# Substitutions in a minibinder against an ANTAR domain-containing protein

The target was an ANTAR domain-containing protein from Methylobacterium.

Target sequence: MARTHDDLLDEVDRGIAMGEANSTALTAAIIGLTGAGCDATEFETALRDTRNALATLRRQRWAIPARATKP

Starting binder sequence: NNNDDDDDYEIIFIILIILLIVIIKQQFPFLFFVAKLTGESLRRAYERAVRLVDRLEEILEEVEDPEAREALREGVEELKEEIKEAEKEL

Structure prediction before any mutation:
């Protein structure tokens, strides 16, 4: 609320970092589940969701400066 | 040595389940944040968290040690309460 446009960019950047860490962790977990003979389908779906969300965040990240430069 | 492999697999399996709990704890706020930022459905992010927790509940029942299994159940119950609290924002 009291924060500026730069604060939104920082939140998006933190979100991207979180999404990348989640993607790495999900990949390792799916390998572990598969090795244990467990159905990993729900976690594979979560990984796809994470990757889609990351693509969306990255797109928003680069679009924001273009809109902010308009006087 | 005959049982050492079984104990090692059990310990690794417990660590995997702990990792899954942590992943869901991080995954849910991440998807919720993205949904709020983009105007996408919060309900879909909520429902995916519920599906992941339901699957985790099935997986943890494969743990052989009853004390470990119960401790993991308690961890998953705390996770379910966190996700249920988010239902208020839908």
């Amino acid at each position: 609320m009291a924060r500026t446009h730069d604060d939104l960019l920082d939140e998006v950047d933190r979100g991207i970092a979180m999404g990348e860490a989640n993607s790495t962790a999900l990949t390792a977990a799916i390998i572990g589940l598969t090795g244990a003979g467990c159905d990993a389908t729900e976690f594979e779906t979560a990984l796809r969701d994470t990757r889609n969300a990351l693509a969306t965040l990255r797109r928003q990240r680069w679009a924001i400066p273009a809109r902010a430069t308009k006087p | 040595n005959n049982n050492d492999d079984d104990d090692d697999y059990e310990i690794i399996f417990i660590i995997l389940i702990i990792l899954l709990i942590v992943i869901i704890k991080q995954q849910f706020p991440f998807l919720f944040f993205v949904a709020k930022l983009t105007g996408e459905s919060l309900r879909r992010a909520y429902e995916r968290a519920v599906r992941l927790v339901d699957r985790l509940e099935e997986i943890l029942e494969e743990v052989e040690d009853p004390e470990a299994r119960e401790a993991l159940r308690e961890g998953v119950e705390e996770l379910k309460e966190e996700i249920k609290e988010a239902e208020k924002e839908l």

All structures and binding effects described here were predicted by computation, and none was measured in an experiment.

1. R55K, in the binder's second helix, was predicted to leave the complex about as stable as with the starting design, which remained the current lead. R55 had hydrogen-bonded to the backbone of target D39 and lain against E42 and F43. Lysine kept those neighbours and formed a salt bridge with D39, apparently an even exchange.

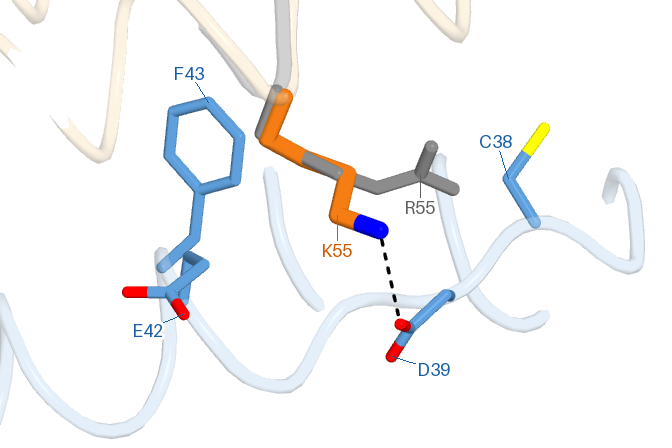
R55K near target C38, D39, E42 and F43, with the old side chain in gray, the new one in orange and target residues in blue. Here and below, any dashes link polar atoms that lie close in one sampled model; the description keeps to bonds found in a majority of the models.

2. F30W, F33H, R48H and L52I together were predicted to destabilize the complex. W30 hydrogen-bonded to the backbone of target G15, H33 to target E11 and H48 to target D49. However, the salt bridge to D49 disappeared, W30 exchanged target L57 for L54, and I52 kept target F43 while losing E42 and A46. The new hydrogen bonds seemed not to repay the losses, though no single substitution could be blamed.

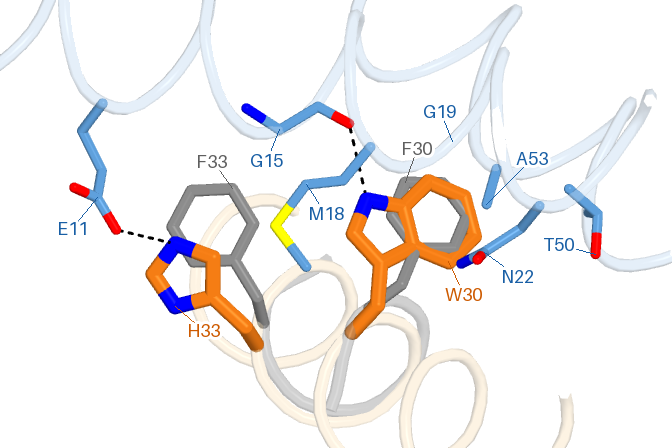
F30W and F33H beside target E11, G15, M18, G19, T50 and A53.

3. The mutant carrying F13K, F33M, L37T and L52M was expected to hurt binding. F13 had covered target A36 and C38, whereas lysine found no lasting partner. M33 shifted from target E11 to G15, T37 stayed marginal, and M52 lost target E42. Reduced nonpolar coverage at both ends of the interface was a plausible cause.

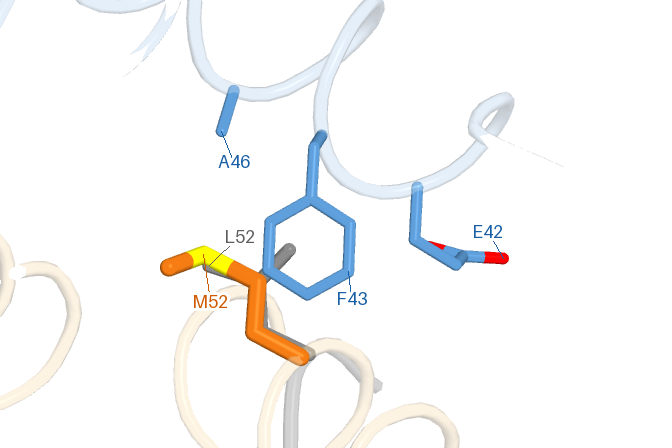
L52M with target E42, F43 and A46.

4. F30H alone was predicted to destabilize the complex. F30, in the binder's first helix, had spanned two target helices, touching G15, M18 and G19 on one and T50, A53 and L57 on the other. Histidine kept the first group and hydrogen-bonded to the G15 backbone, but let go of the second. The space beside these small glycine and alanine residues appeared to suit a larger, nonpolar ring.

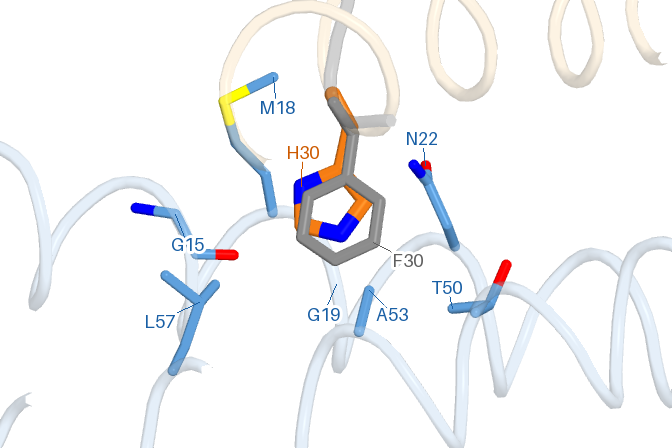
F30H among target G15, M18, G19, T50, A53 and L57.

5. Combining F13I, I24E, Q27S and F30W was predicted to destabilize the complex severely. The binder could not be placed reliably, so its new contacts were unknown. In the current lead, I24 rested on target F43, and Q27 hydrogen-bonded to target T50 and the A46 backbone. A charge beside that aromatic ring and a serine too short for those bonds may both have contributed.

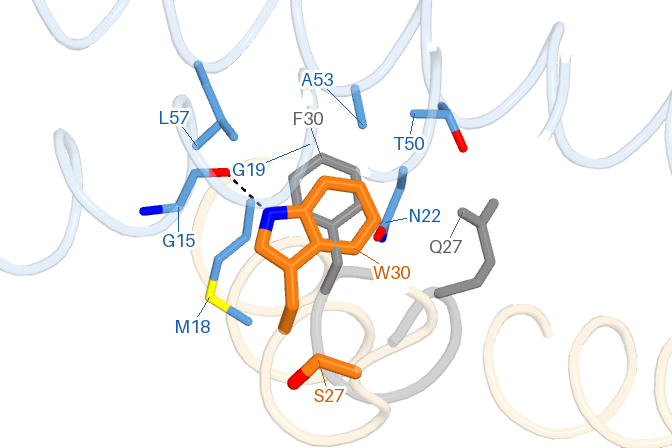
F30W and Q27S near target M18, G19, N22, T50 and A53.

6. R51E was expected neither to help nor to hurt. The charge reversal removed a salt bridge to target E42, but binder R55 formed one with E42 instead, which may have compensated.

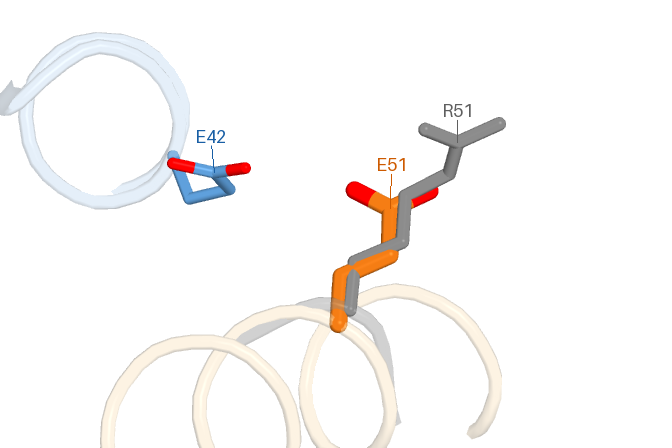
R51E beside target E42.

7. With R55S, predicted stability hardly changed. Serine still touched target E42 but gave up F43 and the hydrogen bond to the D39 backbone. Binder Q27 gained a hydrogen bond to target N22. A long, positive side chain seemed optional at position 55.

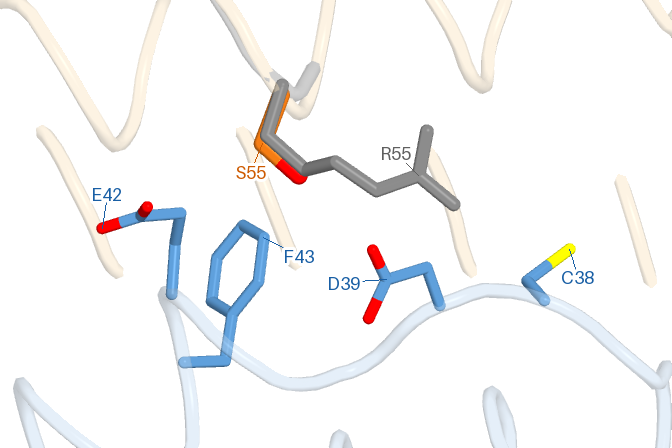
R55S near target C38, D39, E42 and F43.

8. R51L made no appreciable difference to predicted binding. Leucine only grazed target E42, and no replacement salt bridge appeared. Together with R51E, this suggested that the ion pair contributed little, as is common where water competes for charged groups.

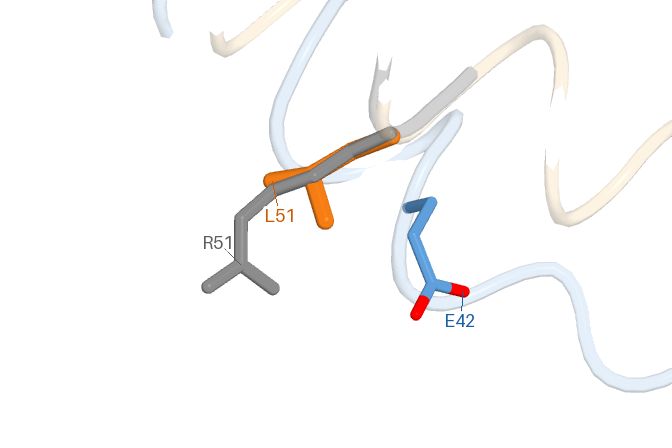
R51L next to target E42.

9. Q27E, F30K, F33N and V34A were together expected to hurt binding badly. No dependable bound arrangement emerged. In the current lead, F30 and V34 both covered target A53 and L57, while F33 lay against target E11. Replacing this hydrophobic cluster with charged, polar or smaller residues probably removed much of the buried surface.

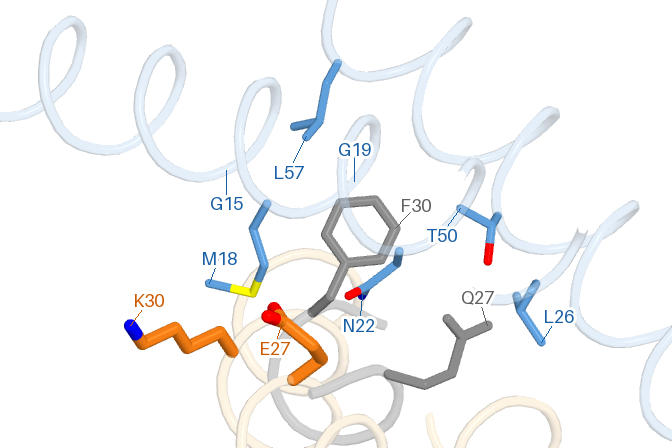
F30K and Q27E, laid onto the earlier design's pose, with target M18, G19, N22, L26 and T50.

10. A large destabilization was predicted for F13I, L20Y, R51N and L52V combined. The binder's position was too uncertain to assign contacts. L20 had fitted against target L33 and F43, and L52 had also met F43. A bulkier tyrosine and a shorter valine may have spoiled that fit, but F13I, shared with mutant 5, was another candidate.

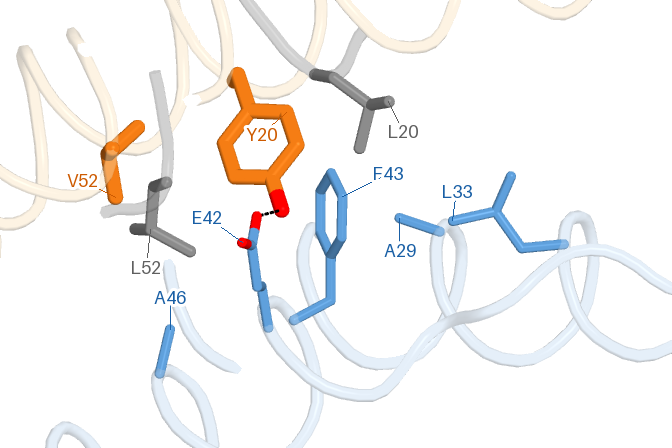
L20Y and L52V with target A29, L33, E42, F43 and A46.

11. L52M on its own was predicted to be roughly neutral. Methionine lost target E42 but preserved the nonpolar contacts with F43 and A46, as suits a flexible side chain of similar size. The setback in mutant 3 therefore probably came from its other substitutions or from the combination.

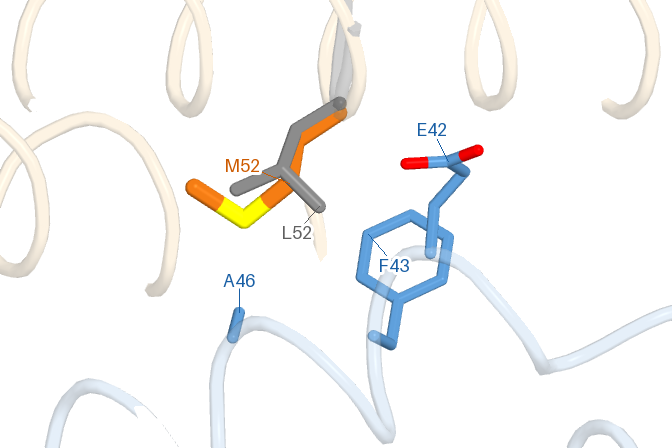
L52M against target E42, F43 and A46.

12. L19E left the expected stability about where it was. Leucine had touched target A29, while glutamate made no persistent contact with the target. That small hydrophobic contact appeared dispensable.

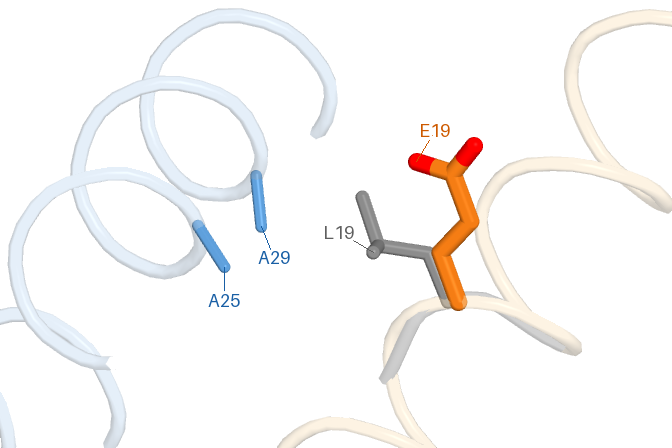
L19E near target A25 and A29.

13. L37R was predicted neither to stabilize nor to destabilize the complex. Leucine had only brushed target L8, V12 and L57, and arginine reached target Q60 with a hydrogen bond. The cost of ordering a long side chain may have offset that gain.

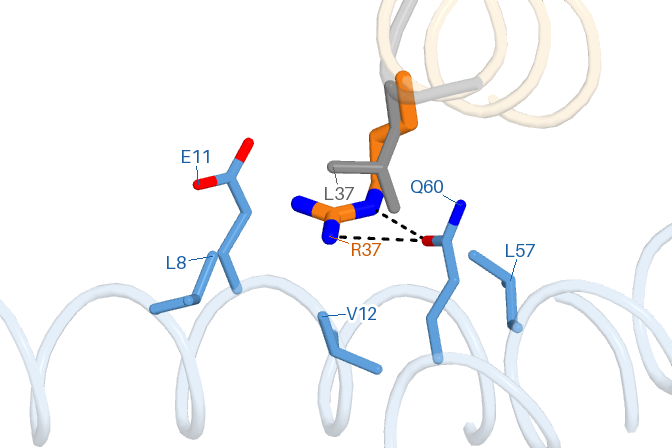
L37R with target L8, E11, V12, L57 and Q60.

14. R48Q was predicted to stabilize the complex, and this mutant became the current lead. Glutamine replaced the salt bridge to target D49 with a hydrogen bond and settled against target A46. A shorter, neutral side chain may have fitted more easily there while still satisfying the carboxylate. Binder Q27 also gained a hydrogen bond to target N22, but this had appeared in the neutral mutants 6, 7 and 11 and was unlikely to explain the gain alone.

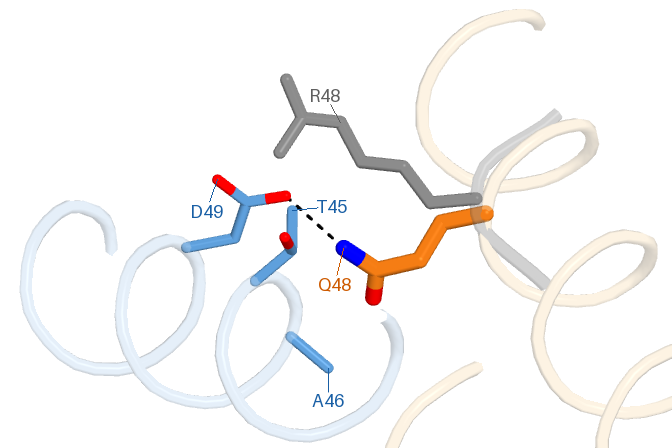
R48Q beside target T45, A46 and D49.

15. Adding Q27H, P29R, L31M and E61D was expected to help, and all were carried forward with R48Q as the current lead. H27 kept hydrogen bonds to target N22 and T50, lost the one to the A46 backbone, and added one from its own backbone to N22. It also nestled against target N22, L26 and A46. R29 only skimmed target M18, M31 remained marginal, and D61 stayed off the target. Some contacts disappeared, including that of binder F30 with target G15. Histidine, which combines polar atoms with a flat ring, was the likeliest contributor, but it was not tested alone.

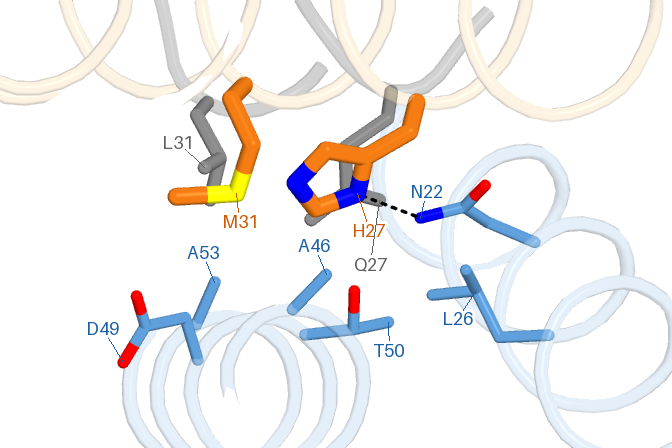
Q27H and L31M among target N22, L26, A46, D49, T50 and A53.

16. E62K had little predicted effect relative to the current lead and was not kept. Neither side chain engaged the target consistently. Elsewhere, binder R55 gained a salt bridge to target D39, and binder F13 slipped off target A36.

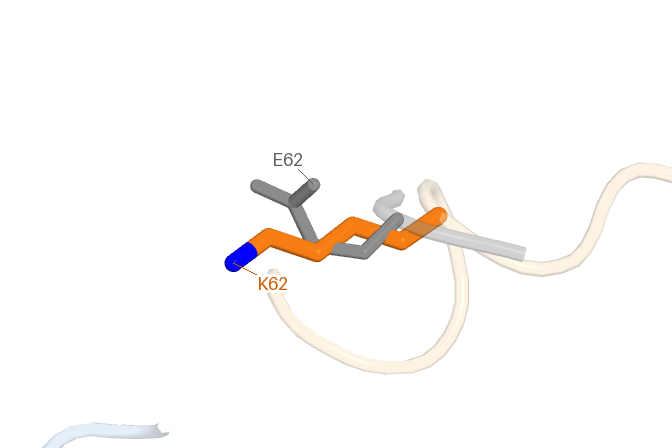
E62K, with no target residue close enough to be drawn.

17. I23F, F33Y, R51Q and L52F together were predicted to destabilize the complex greatly. F23 lost target L26, F52 lost target F43, and Q51 gave up target E42. Y33 hydrogen-bonded to the backbone of target E11 but no longer touched R14. Binder F13 also came away from target A36 and C38, and binder L16 from target G32. The larger rings may have wedged the helices apart, although their individual effects were not separated.

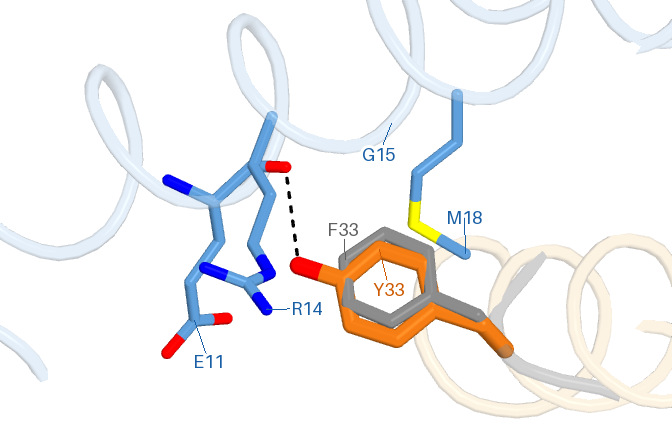
F33Y near target E11, R14, G15 and M18.

The best design overall was mutant 15, carrying Q27H, P29R, L31M, R48Q and E61D. It was predicted to form a more stable complex than the starting design, and its interface was modelled with confidence.

Final binder sequence: NNNDDDDDYEIIFIILIILLIVIIKQHFRFMFFVAKLTGESLRRAYEQAVRLVDRLEEILDEVEDPEAREALREGVEELKEEIKEAEKEL

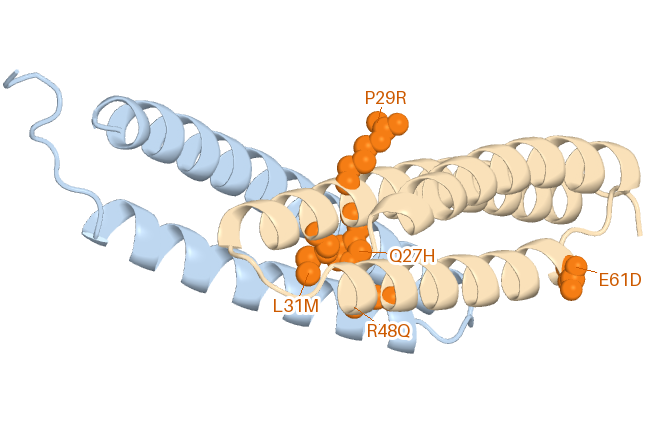
The whole final complex, with the target in pale blue, the binder in pale orange and side chains that differ from the start as orange spheres.

For this target, the predictions favored a long hydrophobic face on the binder's first helix. F13, L16, L20, I23 and I24 covered the target surface around L26, A29, L33, A36 and F43, supported by L52 and I59 from the binder's second helix. Farther along, binder F30, F33, V34 and L37 covered the region around target E11, M18 and A53. The clearest single-position preference was for phenylalanine over histidine at binder position 30, while position 52 accepted leucine or methionine.

At the polar sites, the predictions favored glutamine at binder position 48, facing target D49, and, less certainly, histidine at 27, between target N22 and T50. Binder positions 19, 37, 51, 55 and 62 tolerated changes of charge without predicted benefit. The changes to avoid, judged from combined substitutions, were charges at binder positions 13, 24, 27 and 30, and aromatic rings in place of the aliphatic side chains at 20, 23 and 52.